Designing a minibinder against the repressor AseR

The target was AseR, a bacterial helix-turn-helix transcriptional repressor. Its site was a largely hydrophobic, helical surface with charged residues along one edge.

Target sequence: MKELSSIFKALSDETRLRIVKLLENGELCVCHIVAAVDMSQSRISFHLKILKDAGLVKDRREGRWMRYRLNESDLFKRLLFLSIAERVKNEEMAGDRERLEAFIASRPQEFAGLAAACCSRVRRKTVPGFMFQVSTVRLK

The starting binder, 75 residues long: GDDELTAAEKRSLARRIKREVEREGISLDELYRVAREFLRAARRGEGNAFAKAMAFVLLDVLIELRRERDRRDDQ

This is the structural model for those sequences.
């Protein structure tokens, strides 16, 4: 029951376009999105709710945290995401990519906040020599 | 950036759409219906320049794919 107007309104924001671009290669938890976009969790959650309400992302609960992925359930959305991927240049995402990669690489023991909760299962399971398995997050 | 795709972006998008159509077996009728939705959004002022550009890219792809189908049918 989503109107085209609600979809395009949801995409009329630079931050939400960055979030969509970040999700193009797979699911991310909120902590990854917060780190990449470099905004407060409350601001990111607000934007994610708008995207979800427009039917552009899906969430799933994993324990106490949320993971988000693009909603590619129909052809219209899949083509829309392709066009966003072409429009949002990789140069514009360089900062977001750097912050995300630095966050993943530097995963200190102090992931005690939301970020640690989202990714702490690897550390809580005593993964030898590794702090956290990097998902297939790739930005074009 | 701006509200419109550059020529290079349009060509790249067209190639990706064609690949997706071939991989998924998307019908030309289905692709046309999606193009109409983007055009309707543009006419209503919703995502105006973006929706209009996408509609034209889809129409260009439709024309090309129809020509390819017509060539095959003439075999």
């Amino acid at each position: 029951m989503k109107e085209l107007s609600s979809i395009f309104k949801a995409l009329s924001d630079e931050t939400r376009l960055r979030i969509v671009k970040l999700l193009e290669n797979g699911e991310l938890c909120v902590c990854h999105i917060v780190a990449a976009v470099d905004m407060s969790q409350s601001r990111i959650s607000f934007h994610l709710k708008i995207l979800k309400d427009a039917g552009l992302v899906k969430d799933r609960r994993e324990g106490r945290w949320m993971r988000y992925r693009l909603n590619e359930s129909d052809l219209f959305k899949r083509l829309l995401f392709l066009s966003i991927a072409e429009r949002v240049k990789n140069e514009e995402m360089a900062g977001d990519r750097e912050r995300l990669e630095a966050f993943i690489a530097s995963r200190p023991q102090e992931f005690a906040g939301l970020a640690a909760a989202c990714c702490s299962r690897v550390r809580r399971k005593t993964v030898p020599g590794f702090m956290f398995q990097v998902s297939t997050v790739r930005l074009k | 950036g701006d509200d419109e795709l550059t020529a290079a972006e349009k060509r790249s998008l067209a190639r990706r759409i064609k690949r997706e159509v071939e991989r998924e077996g998307i019908s030309l009728d289905e692709l046309y219906r999606v193009a109409r939705e983007f055009l309707r959004a543009a006419r209503r002022g919703e995502g105006n320049a973006f929706a209009k550009a996408m509609a034209f890219v889809l129409l260009d792809v439709l024309i090309e794919l129809r020509r390819e189908r017509d060539r095959r049918d003439d075999q």

Binder helix 1 ran along the target's Arg78, Leu79, Leu82, Ser83 and Glu86, while helices 2 and 3 covered its Phe8, Leu75, Phe76 and Leu80. All structures and binding outcomes here were computed, not measured. Each step mutated the baseline, meaning the best binder so far, and was compared with it.

Step 1. E20D shortened a helix 1 glutamate that formed a salt bridge with the target's Arg78. The mutation was computed to be unfavorable and was dropped. No reliable pose emerged, so the reason is uncertain, but aspartate has less reach and suits helices less well.

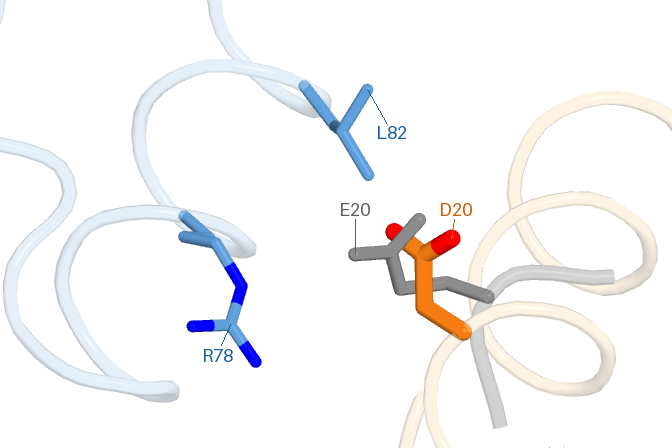
E20D near target Arg78 and Leu82, with the old side chain gray, the new one orange and target residues blue. These views use one predicted model apiece and draw its polar contacts as dashes; the text follows the consensus of the predictions, so the two can differ.

Step 2. D2G removed the side chain from a loop residue that made a backbone hydrogen bond to the target's Arg87. Predicted binding was essentially unchanged, and the baseline stayed. The aspartate side chain probably contributed little, though the variant could not be placed with confidence.

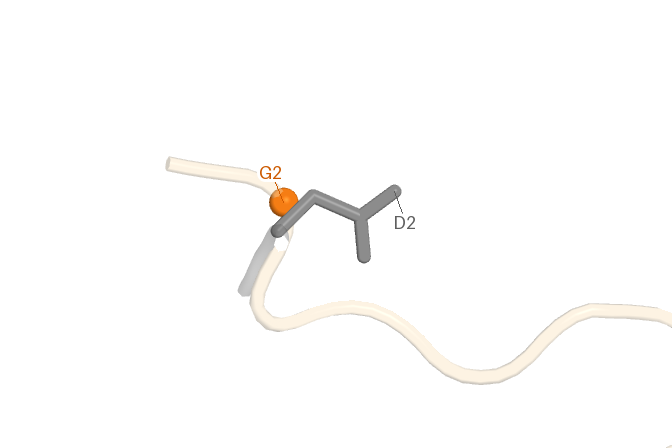
D2G, with no target residue close enough to be drawn.

Step 3. In E24T+L39P+A41L, binder Glu24 had packed against and paired with the target's Arg78, Leu39 had no lasting contact, and Ala41 had touched the target's Phe8. The variant was expected to be a weaker binder and was set aside. Its pose was uncertain, and a lost salt bridge, a proline inside helix 2 or crowding at Phe8 could each have been responsible.

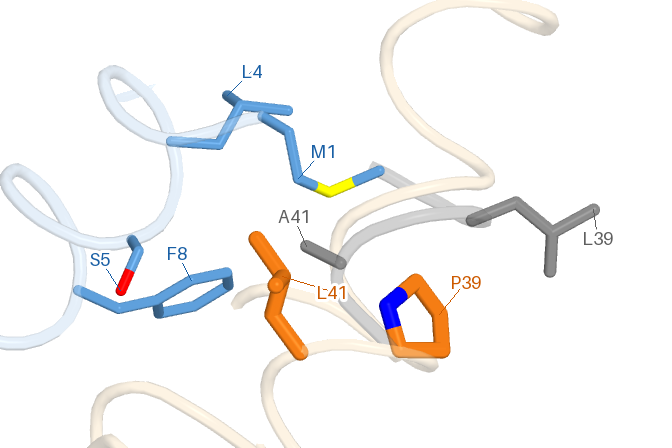
A41L and L39P with target Met1, Leu4, Ser5 and Phe8.

Step 4. R16M replaced the helix 1 arginine that paired with the target's Glu86. This was computed to be unfavorable and was not kept. There was no dependable model to inspect, but methionine offers a long chain without the positive charge, which suggests the charge mattered.

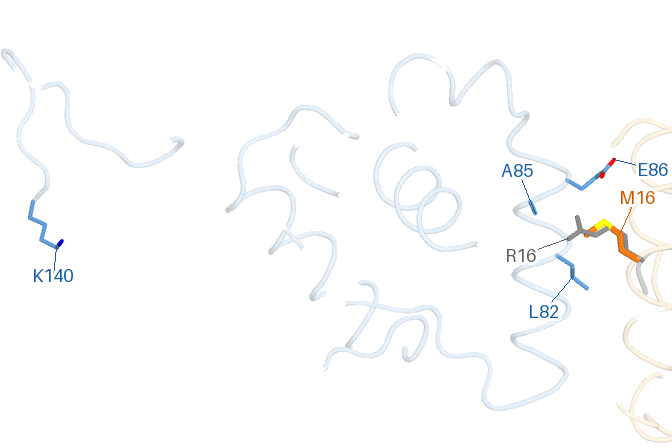
R16M among target Leu82, Ala85, Glu86 and Lys140.

Step 5. E24M changed only the glutamate at the end of helix 1, which both lay against the target's Arg78 and bridged to it. A weaker binder was expected, so Glu24 stayed. The pose was again unresolved. Methionine could in principle pack against arginine but cannot pair with its charge, a limitation shared by the threonine in step 3.

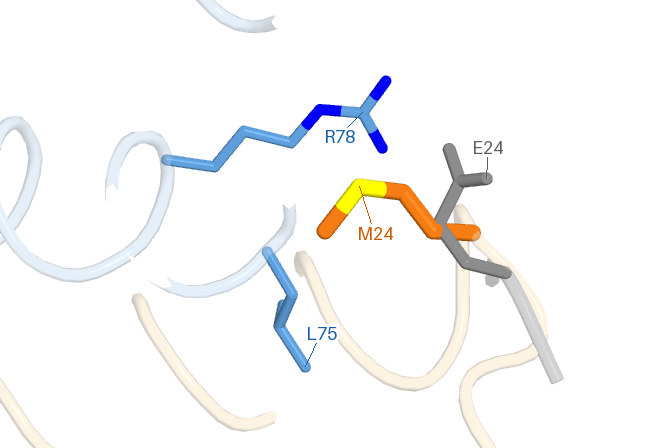
E24M beside target Leu75 and Arg78.

Step 6. L13N+R16L altered two neighbors on helix 1: Leu13, which rested on the target's Leu82, Ser83 and Glu86, and Arg16, the partner of that glutamate. The pair was computed to be unfavorable and was discarded. No trustworthy pose resulted, and lost hydrophobic packing, lost charge or both may explain the outcome.

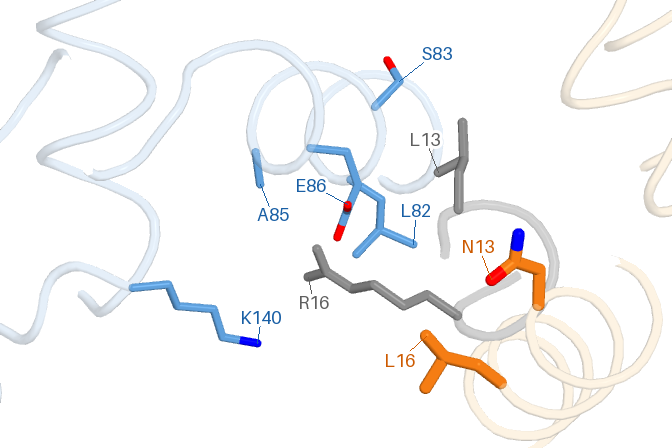
L13N+R16L laid onto the earlier design's pose, near target Leu82, Ser83 and Glu86.

Step 7. V34L enlarged a helix 2 residue seated against the target's Leu75 and Phe76. The resulting design was expected to be a weaker binder, and valine was retained. With no firm pose, one can only suspect that the space fitted valine and was too tight for leucine.

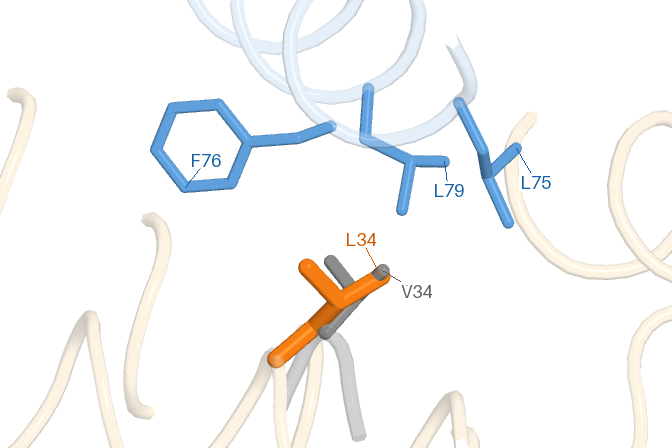
V34L with target Leu75, Phe76 and Leu79.

Step 8. R40I+R44M replaced two arginines, in helix 2 and the following loop, neither of which consistently touched the target. The pair was computed to be favorable and became the baseline. Both new residues packed against the target's Met1 and Leu4, and Met44 also reached its Ser5, which binder Glu46 no longer packed against. Covering the target's nonpolar N-terminus probably extended the interface, although neither mutation was tested alone.

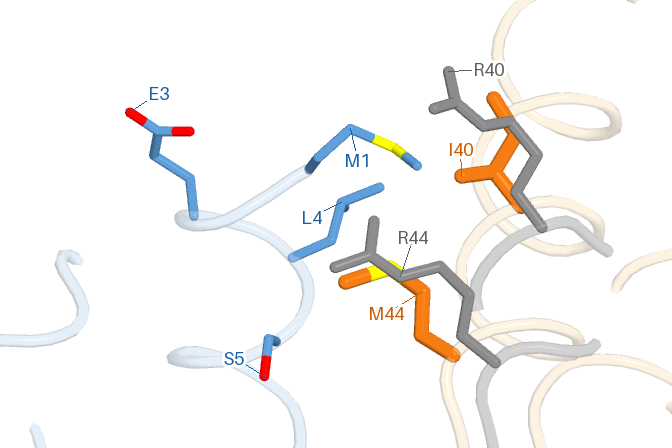
R40I+R44M by target Met1, Glu3, Leu4 and Ser5.

Step 9. I17F+E37Q changed helix 1's Ile17, which touched the target's Leu79, and helix 2's Glu37, which touched its Phe76. The calculation came out unfavorable, and the baseline held. Phe17 added a contact with target Leu82 and Gln37 added one with target Leu4, but binder Met54 lost its hold on target Leu79. The larger ring may have disturbed the packing there despite the extra contacts.

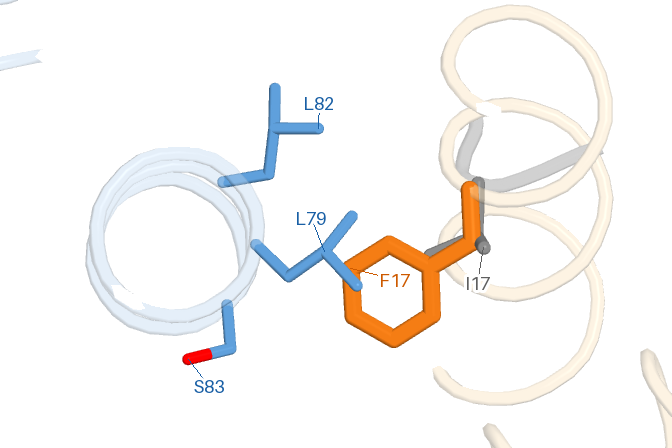
I17F near target Leu79, Leu82 and Ser83.

Step 10. G1S+E9L+E37Q combined the same glutamine with mutations at Gly1, which had no regular contact, and at helix 1's Glu9, which formed a salt bridge with the target's Lys89. This design was expected to be a stronger binder, and all three were carried forward. Ser1 stayed free, Leu9 only grazed target Glu86, and Gln37 remained on target Phe76. Elsewhere, binder Phe50 gained packing on target Leu80, while binder Asp3 lost a backbone hydrogen bond to target Arg87. These contacts do not clearly explain the gain, but the presence of E37Q here makes I17F the likelier problem in step 9.

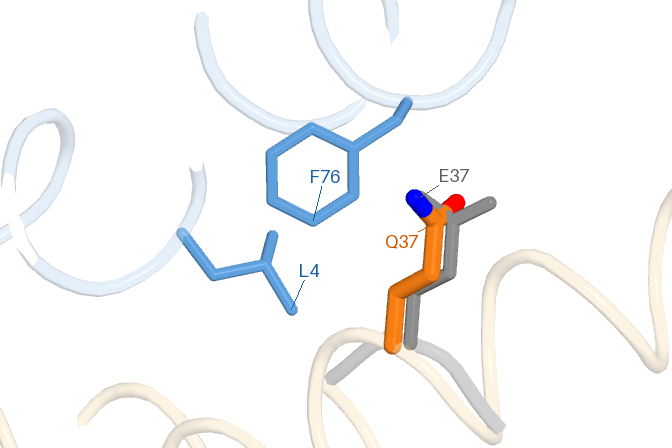
E37Q with target Leu4 and Phe76.

Step 11. L5M+R16E changed a loop leucine lying on the target's Arg87 and reversed the charge of Arg16, which packed on target Leu82 and paired with Glu86. It was computed to be strongly unfavorable and was rejected. Met5 merely brushed target Lys89. Glu16 still touched Leu82 but put a negative charge next to Glu86, and binder Glu24 lost its bridge to target Arg78. Repulsion is a plausible cause, consistent with steps 4 and 6, though L5M may have contributed.

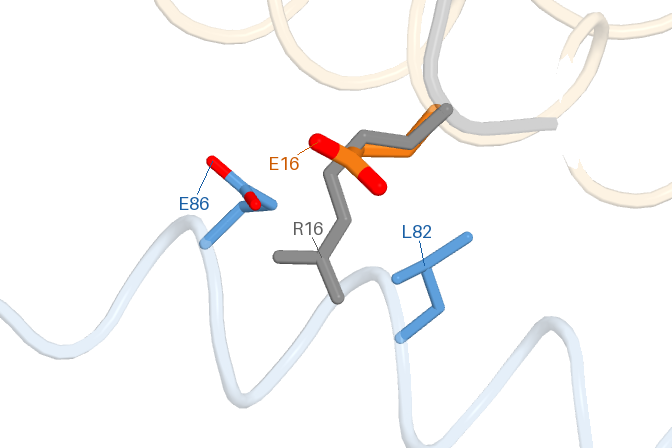
R16E next to target Leu82 and Glu86.

Step 12. Q37R+E46R put arginines in place of Gln37, on the target's Phe76, and the loop residue Glu46, on its Lys9. The variant was expected to be a weaker binder and went no further. Arg37 kept the Phe76 contact and gained a salt bridge to target Glu3, whereas Arg46 made no stable contact. An arginine facing Lys9 may have cost more than the new bridge returned.

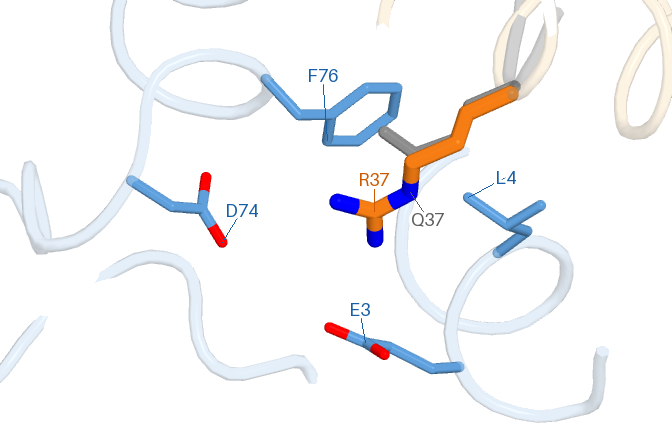
Q37R with target Glu3, Leu4, Asp74 and Phe76.

Step 13. D2L returned to the N-terminal aspartate, which by now had no persistent target contact. Leucine was computed to be favorable and joined the baseline. It packed against the target's Leu17, a hydrophobic contact that the glycine of step 2 could not have supplied, and this probably accounts for the gain. Other contacts shifted too: binder Glu24 gained a hydrogen bond to the backbone of target Phe130, binder Phe50 left target Leu80 and Arg87, and binder Met54 left target Leu79.

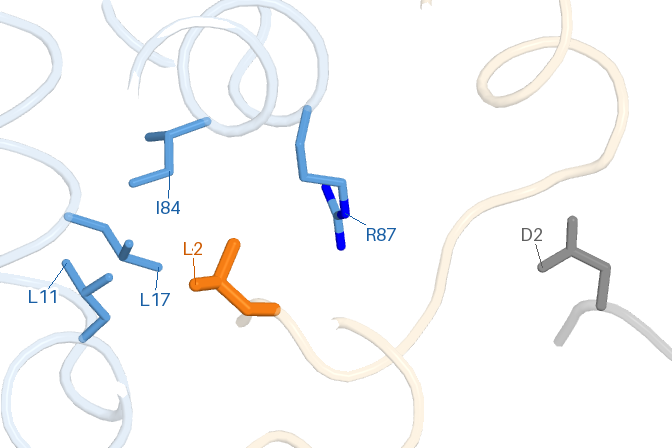
D2L with the old binder laid onto the new pose, among target Leu11, Leu17, Ile84 and Arg87.

Step 14. L2D+L13Q restored aspartate where Leu2 touched the target's Leu17, and put glutamine where Leu13 sat on its Leu82, Ser83 and Glu86. A much weaker binder was expected, and both leucines stayed. No convincing pose was found. Since the step 10 design had docked with Asp2, L13Q probably did much of the damage. As with asparagine in step 6, a polar amide seemed a poor substitute for this leucine.

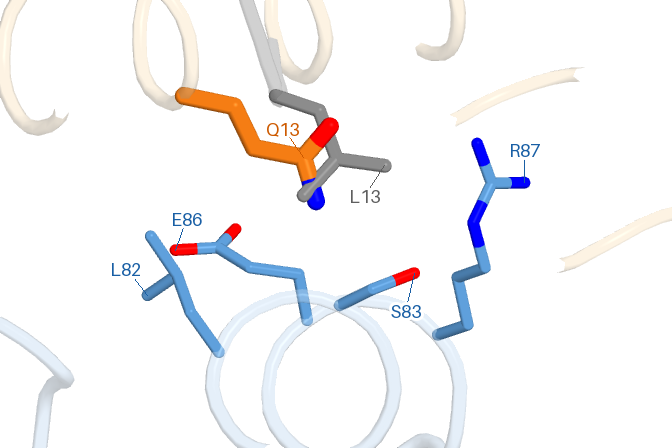
L13Q with target Leu82, Ser83, Glu86 and Arg87.

Step 15. S12R+N48A replaced helix 1's Ser12, which hydrogen-bonded to the target's Glu86, and helix 3's Asn48, which had no steady partner. The combination was computed to be favorable and became the baseline. Arg12 formed a salt bridge with Glu86 alongside binder Arg16, Ala48 stayed off the target, and binder Glu24 lost its bond to target Phe130. The added charge pair is the obvious candidate, but alanine may also have steadied helix 3.

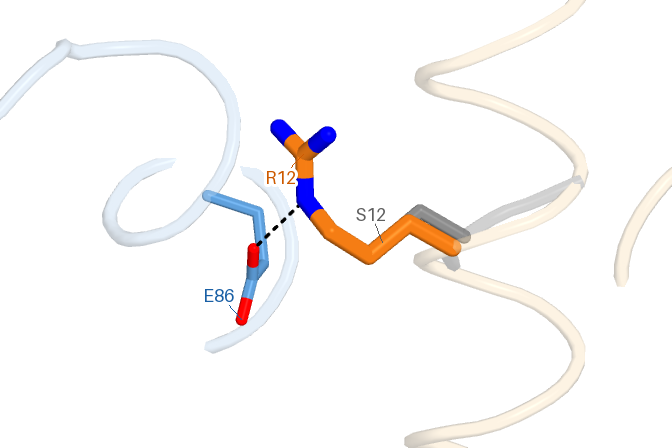
S12R beside target Glu86.

Step 16. A51Y put a large ring on helix 3, where alanine touched the target's Phe8. The mutation was computed to be highly unfavorable and was left out. Tyr51 still contacted Phe8, but the pose shifted and binder Phe38, Glu46 and Phe50 all lost their contacts with that ring. Phe38 picked up target Leu79 and Phe50 picked up target Arg87. The tyrosine apparently wedged apart a cluster that alanine had left room for.

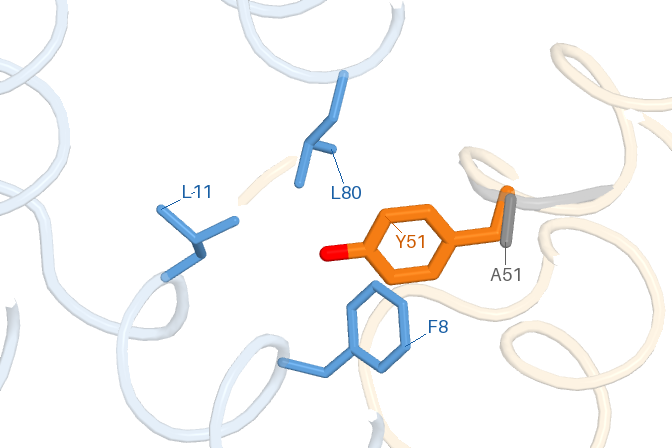
A51Y with the old binder laid onto the new pose, near target Phe8, Leu11 and Leu80.

The best design overall came from step 15 and carried G1S+D2L+E9L+S12R+E37Q+R40I+R44M+N48A. It had a confidently modelled interface and was expected to be a much stronger binder than the start.

Final sequence: SLDELTAALKRRLARRIKREVEREGISLDELYRVARQFLIAARMGEGAAFAKAMAFVLLDVLIELRRERDRRDDQ

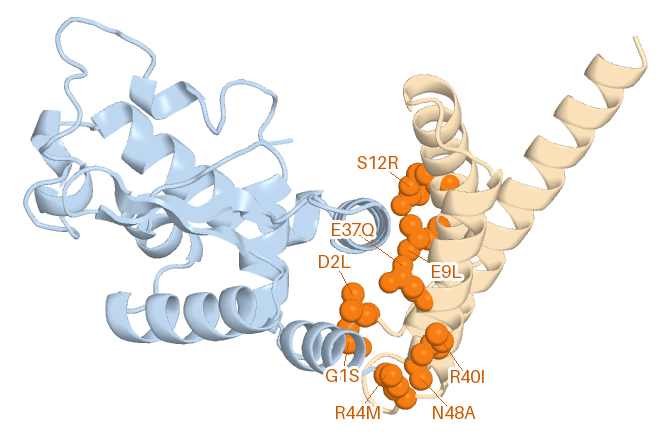
The final complex, with the target pale blue, the binder pale orange and side chains that differ from the start as orange spheres.

For this target, the predictions favored a closely fitted hydrophobic center. Binder Phe38 and Phe50, with the small Ala41 and Ala51, surrounded the target's Phe8. Binder Val34 sat on target Leu75 and Phe76, Ile17 on target Leu79, and Leu13 on target Ser83 and Glu86. The favored additions of nonpolar surface came at the margins, with binder Ile40 and Met44 on target Met1 and Leu4, and binder Leu2 on target Leu17.

Along the charged edge, the predictions favored arginines at binder positions 12 and 16 facing target Glu86, and glutamates at 20 and 24 near target Arg78. They argued against extra bulk at binder positions 34 and 51, shortening Glu20, and removing the charge at 16 or 24. Polar residues at 13, phenylalanine at 17, arginine at 46 and proline in helix 2 also looked best avoided, though those were tried only alongside other mutations.